Designing a minibinder against a DjlA domain-containing protein

The target is the co-chaperone DjlA N-terminal domain-containing protein from Bacteroidota.

Target sequence: MLTSRPFWDGIGGLAYAFAKADQNISPEEMRAFAEKIEKSFRHIPTNFPGRAEAILQLFYTLDYPPEKAYAEALQNLSTVKEEVRNYRFDILDVFRTVIGADGLLHPKEEEFLRRLDADLARISE

Starting binder: RRRPSPLRRRLRRAARAAGDDEDAFVEALKGFDISTLVDEVFDLAAEELGEPYSPSFDVIERLRILLSR

The two are predicted to dock like this:
């Protein structure tokens, strides 16, 4: 199933909200994170390669409020519920892998993943 | 394919007003819808470069360059 613009706008916003939880992420760290997100989602078919990375970089450059980015990401995903149903577990697996790359999850990272799981389940209903 | 839009004219005006002042441009962009800004980056890049947006491009710098005429 091809994924659309709101799907990737959602992914980019979720990634940004996570990354800004650390607050002092450098531009170089943000670019590396954005690239990792883009690569980790390469298995999902789309006509919009690079869109999630672009959204993430734009939010970072504008110093967008992370809570607003998360809420708007869910709004975007809510417009493409069929795509979310199809890829819900892929989304969760990518974020879990990217966040837990060193093998340990901090309590804040576990909370983010639990929140995301619940929110994606609600959209997928 | 897309019609020229009031949005694109607003963006060009903001870019011209900011000139080389990146901070002024960033402040002006905060008043725009994010998904719409990304759509314009992709559209302008396709118009100027003949190819889809590449992840190697800085979104804000690319937007500024493509609008700064």
């Amino acid at each position: 199933m091809l994924t659309s613009r709101p799907f990737w706008d959602g992914i980019g916003g979720l990634a940004y909200a996570f990354a800004k939880a650390d607050q002092n992420i450098s531009p170089e760290e943000m670019r590396a994170f954005a690239e990792k997100i883009e690569k980790s989602f390469r298995h999902i078919p789309t006509n919009f390669p690079g869109r999630a990375e672009a959204i993430l970089q734009l939010f970072y450059t504008l110093d967008y409020p992370p809570e607003k980015a998360y809420a708007e990401a869910l709004q975007n995903l809510s417009t493409v519920k069929e795509e979310v149903r199809n890829y819900r577990f892929d989304i969760l697996d990518v974020f879990r892998t990217v966040i837990g790359a060193d093998g340990l999850l901090h309590p804040k990272e576990e909370e983010f993943l639990r929140r995301l799981d619940a929110d994606l389940a609600r959209i997928s209903e | 394919r897309r019609r020229p839009s009031p949005l694109r004219r607003r963006l060009r005006r903001a870019a011209r007003a900011a000139g080389d002042d990146e901070d002024a441009f960033v402040e002006a962009l905060k008043g725009f819808d994010i998904s719409t800004l990304v759509d314009e980056v992709f559209d302008l890049a396709a118009e100027e470069l003949g190819e889809p947006y590449s992840p190697s491009f800085d979104v804000i710098e690319r937007l500024r360059i493509l609008l700064s005429r």

All structures and binding outcomes here come from computation, not from measurement.

What does I34E do, when binder Ile34 in helix 3 rests against target Leu58, Phe59, Leu62 and Tyr64? It brings a large predicted loss, and the variant cannot be placed reliably. Burying a charge in this nonpolar patch is probably costly.

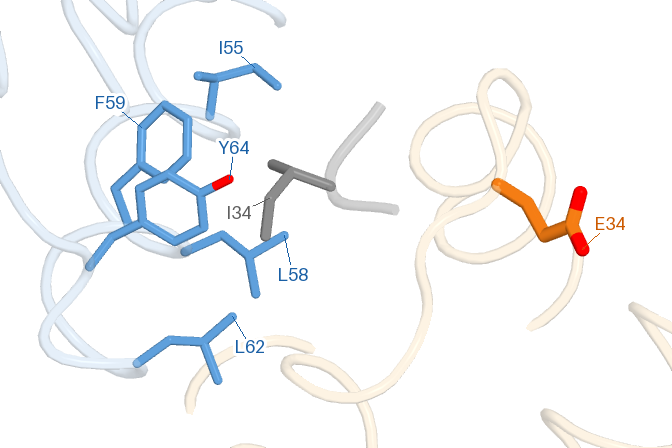
I34E laid onto the earlier pose, with the old side chain gray, the new one orange, and target Ile55, Leu58, Phe59, Leu62 and Tyr64 blue. The close-ups each come from a single predicted structure, whose polar contacts are dashed; only those that persist from model to model count as bonds in the text.

How does D39M fare, given that binder Asp39 in helix 3 forms salt bridges with target Arg5 and Arg51? Predicted binding is reduced. No dependable model of the complex emerges, but uncharged methionine presumably cannot replace those ion pairs.

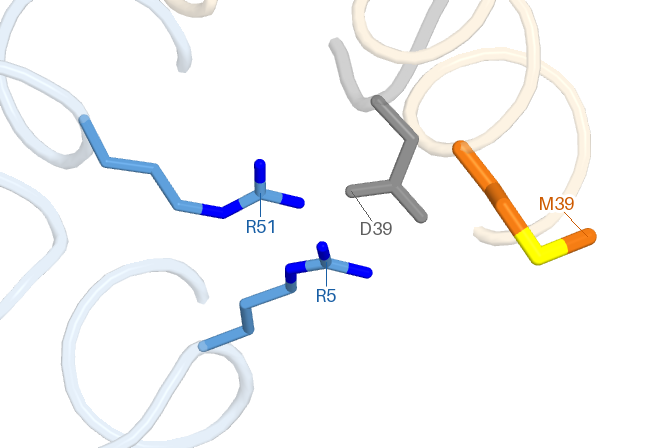
D39M beside target Arg5 and Arg51.

What follows from V38W, where binder Val38 in helix 3 sits against target Arg51, Ala54 and Ile55? The calculation strongly disfavors it. The binder's position becomes uncertain, and tryptophan is likely too large for the space valine fills.

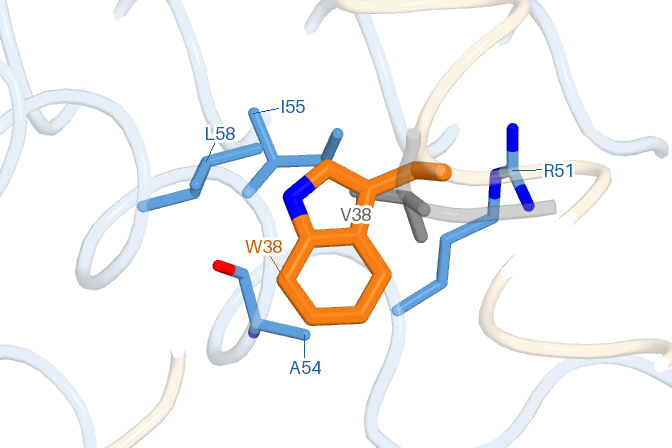
V38W with target Arg51, Ala54, Ile55 and Leu58.

What about Y53W, in a binder loop where Tyr53 touches target Ala54? Predicted binding is essentially unchanged, so tyrosine stays. Tryptophan reaches target Gly50 as well as Ala54, but the added contact may be too superficial to matter.

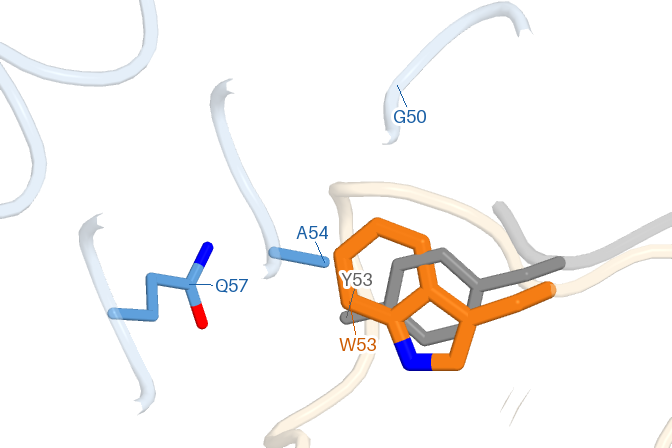
Y53W near target Gly50, Ala54 and Gln57.

How does K30R compare, with binder Lys30 in helix 2 lying against target Leu62? It performs about the same in silico and is not kept. Arginine retains the contact and hydrogen-bonds to that leucine's backbone, while the backbone of binder Ser35 bonds to target Arg51. Such bonds may gain little over those made with water.

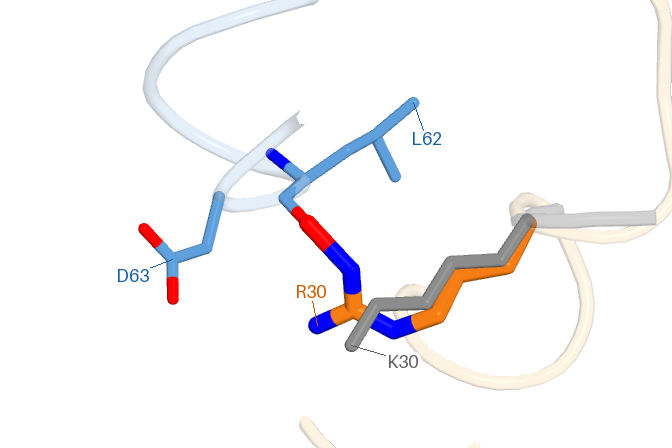
K30R beside target Leu62 and Asp63.

What comes of L29I, where binder Leu29 in helix 2 only grazes target Leu62? The calculation shows no real preference, and leucine remains. Isoleucine meets target Leu62 more fully, a contact that apparently adds little.

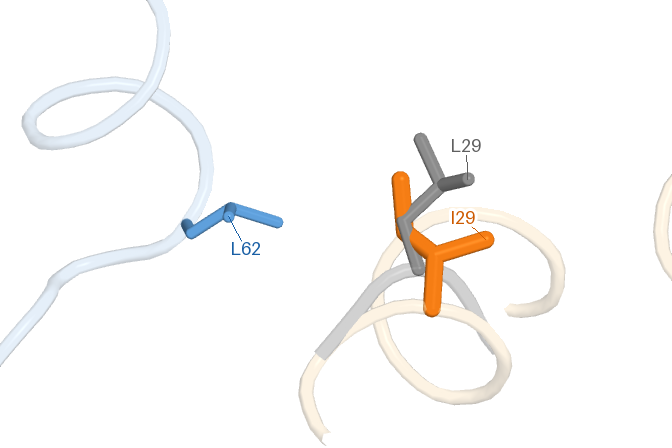
L29I next to target Leu62.

What happens when Y53H replaces the binder tyrosine that touches target Ala54? Predicted binding holds level, and the edit is set aside. Histidine leans on target Pro49 instead, perhaps trading one modest contact for another.

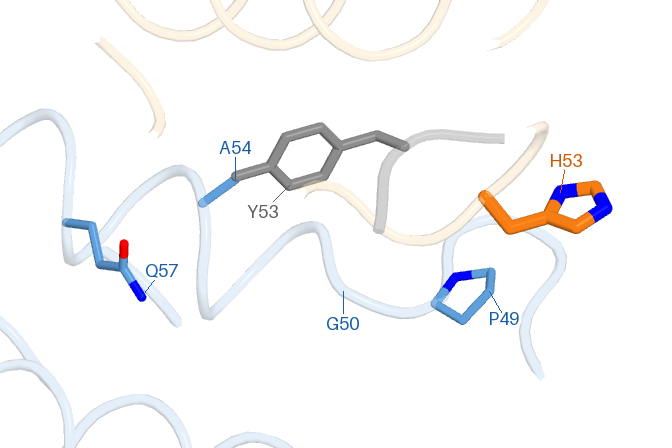
Y53H with target Pro49, Gly50, Ala54 and Gln57.

How does D39Y do in place of the binder aspartate paired with target Arg5 and Arg51? It underperforms in silico, with no trustworthy placement. Both neutral replacements fall short, suggesting that the negative charge is what counts here.

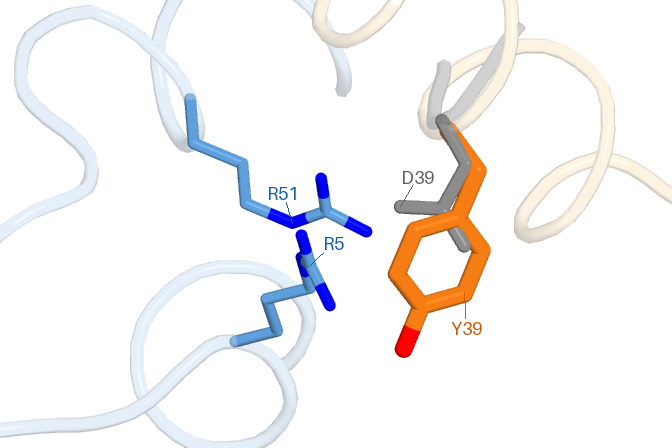
D39Y beside target Arg5 and Arg51.

What if Y53F removes the hydroxyl from the binder ring that meets target Ala54? Predicted binding is about the same, so the starting design is still the running best. Phenylalanine merely brushes target Pro49, and the choice of aromatic ring seems unimportant here.

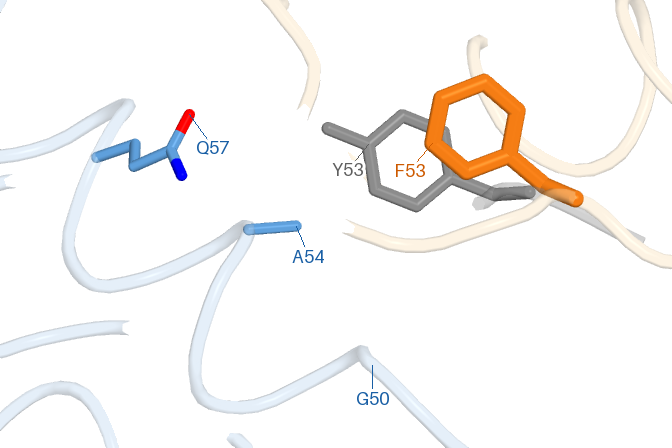
Y53F near target Gly50, Ala54 and Gln57.

What is the effect of I60A, where binder Ile60 in helix 4 presses against target Leu58 and Thr61? The variant is predicted to bind more tightly and becomes the running best. Alanine hardly reaches either residue, but hydrogen bonds appear elsewhere: from the backbones of binder Ser35 and Pro55 to target Arg51 and Gln57, respectively, and from binder Asp58 to target Thr61. The smaller side chain may let the neighboring loop settle against the target.

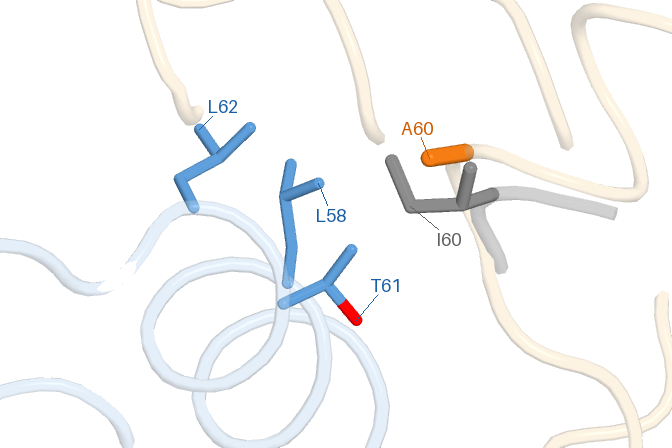
I60A with target Leu58, Thr61 and Leu62.

With I60A carried forward, how does D58H fare at the binder loop aspartate that hydrogen-bonds to target Thr61? Predicted binding is sharply reduced. Histidine only skims target Gln57, and binder Pro55 loses its backbone bond to that residue, although binder Leu29 gains contact with target Leu62. Losing the loop's polar anchors probably outweighs that gain.

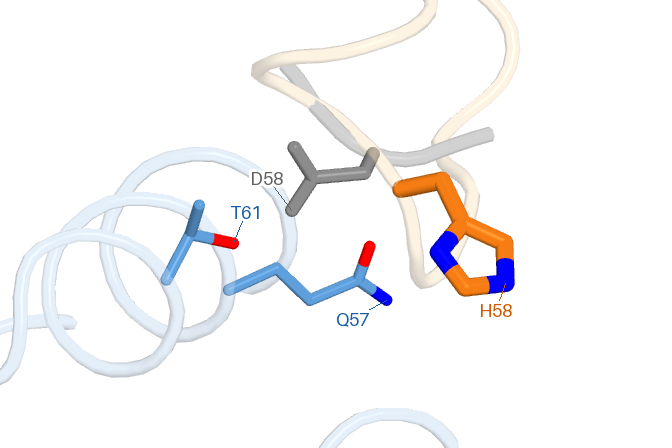
D58H beside target Gln57 and Thr61.

And D58V, replacing the same binder aspartate bonded to target Thr61? This round gives a large predicted loss. Valine makes only faint contact with target Gln57 and Thr61, and its side chain cannot hydrogen-bond, which is the likely cost.

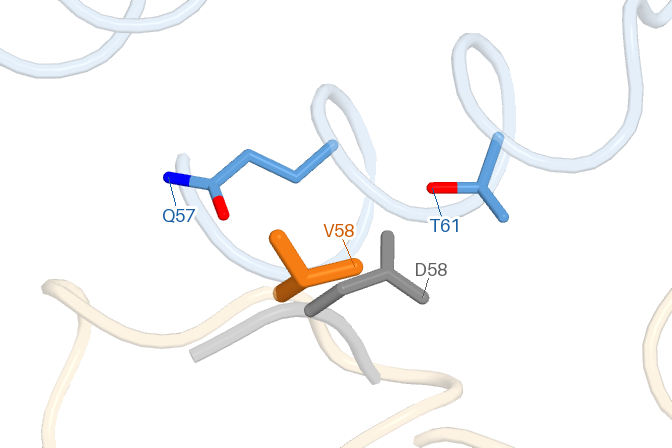
D58V beside target Gln57 and Thr61.

What does I34L change, now that binder Ile34 touches target Leu58, Phe59 and Tyr64? It underperforms in silico by a wide margin. Leucine adds target Leu62, and binder Val59 reaches target Gln57. However, binder Ser35 and Asp58 lose their hydrogen bonds to target Asp9 and Thr61, and binder Val38 leaves target Ala54. Different branching alone seems enough to shift the binder.

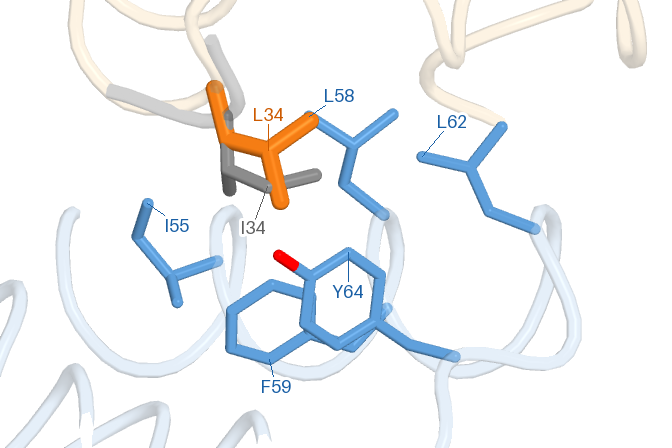
I34L among target Ile55, Leu58, Phe59, Leu62 and Tyr64.

How does I34F suit that patch of target Leu58, Phe59 and Tyr64? It is predicted to bind much more weakly. The ring also touches target Leu62, binder Ser35 gains a bond to target Arg51, and binder Tyr53 meets target Gly50. Yet binder Pro55 and Asp58 lose their bonds to target Gln57 and Thr61, so the added bulk may push the loop out of position.

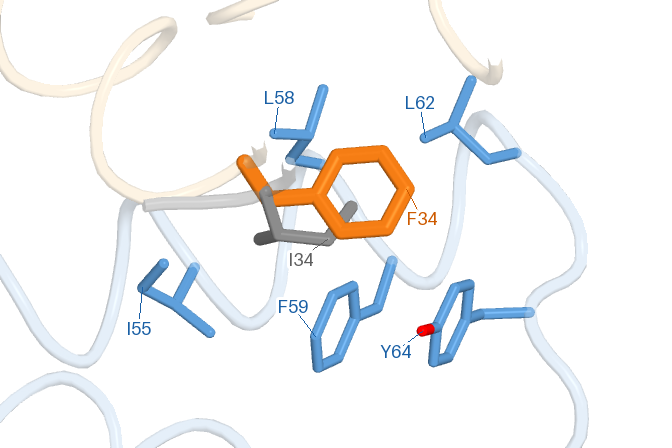
I34F among target Ile55, Leu58, Phe59, Leu62 and Tyr64.

Where does V59F lead, given that binder Val59 in helix 4 contacts target Ala54 and Leu58? Predicted binding barely moves, and valine stays. Phenylalanine keeps only target Leu58, and binder Pro55 and Asp58 lose their hydrogen bonds. New contacts may compensate: binder Ser35 bonds to target Arg51, the backbone of binder Ser56 bonds to target Gln57, and binder Phe57 meets target Arg31.

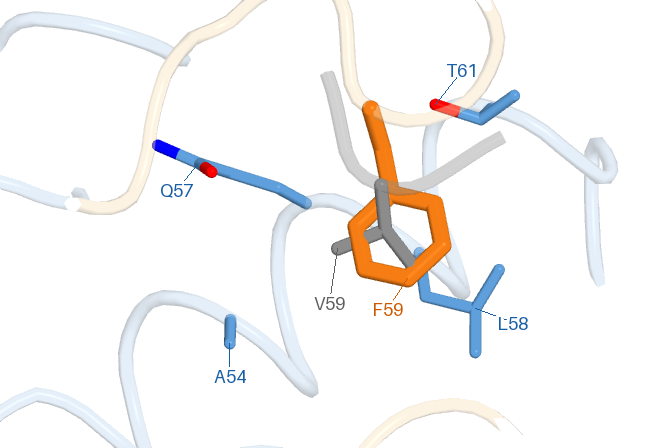
V59F with target Ala54, Gln57, Leu58 and Thr61.

What results from V38L, lengthening the binder side chain seated against target Arg51, Ala54 and Ile55? The predicted loss is large. Leucine touches target Ile55 and Leu58, while binder Asp58 loses its bond to target Thr61 and binder Val59 parts from target Ala54. As with tryptophan, the site appears too tight for a larger residue.

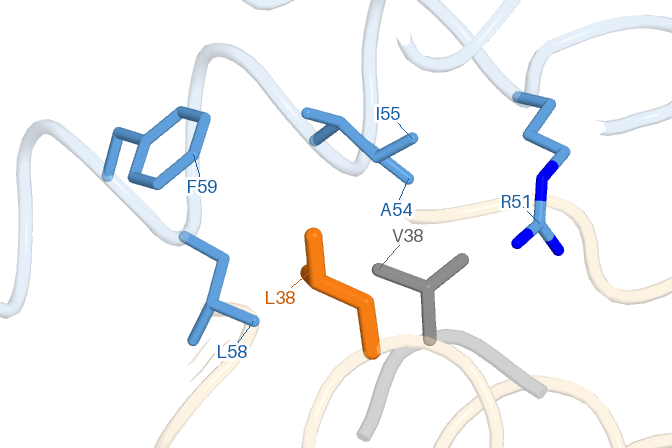
V38L with target Arg51, Ala54, Ile55, Leu58 and Phe59.

How does I34P fare, replacing the binder isoleucine against target Leu58, Phe59 and Tyr64? It outperforms the running best in silico and is carried forward alongside I60A. Proline keeps target Phe59 and Tyr64 but gives up Leu58, and binder Val26 loses a contact with target Leu62. The contacts do not explain the gain, though a compact, rigid ring may steady this early part of helix 3.

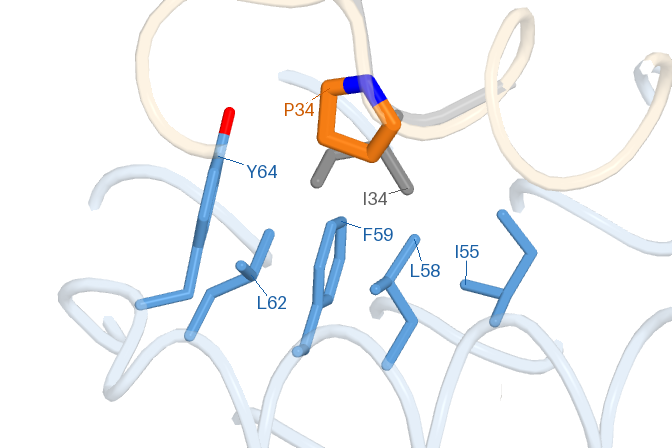
I34P among target Ile55, Leu58, Phe59, Leu62 and Tyr64.

What does D58H do on this new background, where binder Asp58 still bonds to target Thr61? It is again strongly disfavored by the calculation. Histidine just grazes target Arg31, and binder Val26 regains target Leu62, apparently too little to make up for the missing aspartate.

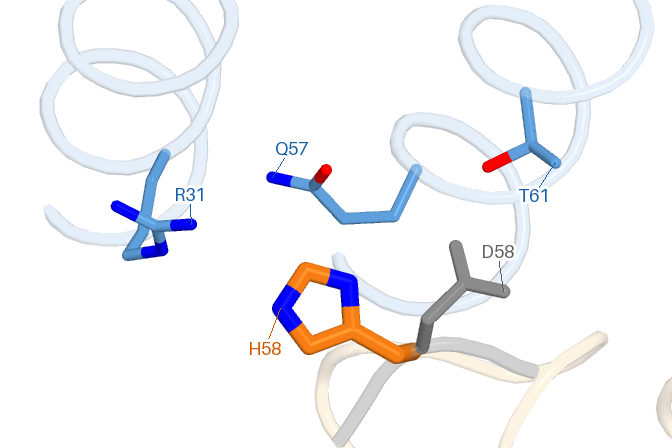
D58H near target Arg31, Gln57 and Thr61.

What about A60V, where binder Ala60 lightly touches target Thr61? Predicted binding is reduced. Valine sits more firmly against that threonine and binder Val26 regains target Leu62, but the bond from binder Asp58 to target Thr61 disappears. Like isoleucine, valine may hold the loop away from its partner.

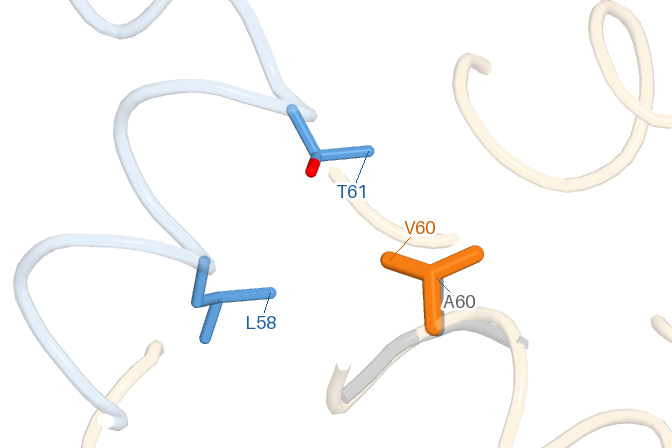
A60V beside target Leu58 and Thr61.

The best design overall is I34P+I60A, predicted to bind far more tightly than the start, with a confidently modelled interface.

Final binder: RRRPSPLRRRLRRAARAAGDDEDAFVEALKGFDPSTLVDEVFDLAAEELGEPYSPSFDVAERLRILLSR

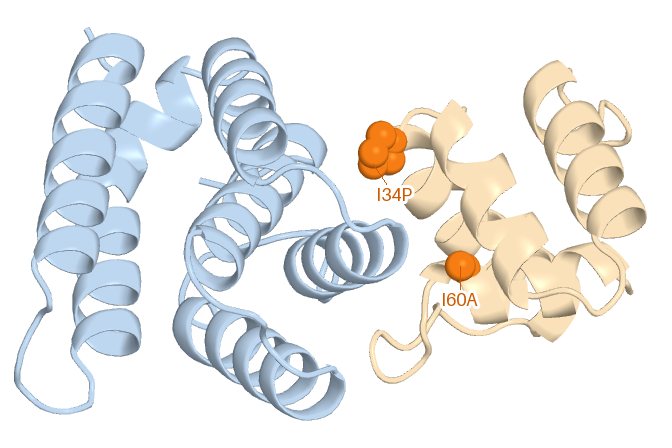
The final complex, with the target pale blue, the binder pale orange and the side chains changed by I34P+I60A as orange spheres.

The predictions favor a binder that covers the target's nonpolar surface with compact side chains and anchors itself with polar ones. In binder helix 3, they favor Pro34 against target Phe59 and Tyr64, Val38 against target Arg51, Ala54 and Ile55, and negatively charged Asp39 paired with target Arg5 and Arg51. Further along the binder, they favor Asp58 hydrogen-bonded to target Thr61, with a small Ala60 that seems to leave room for this bond.

Binder Val26, Ser35, Leu37, Phe42 and Pro55 also form part of the modelled interface, but their preferences are untested. Binder positions 29, 30, 53 and 59 tolerate the replacements tried without predicted benefit. The calculations advise against glutamate, leucine or phenylalanine at binder position 34, larger residues at 38 or 60, and giving up the aspartate at 39 or 58. Against this target, extra nonpolar contact tends to be disfavored when it costs the binder its polar anchors.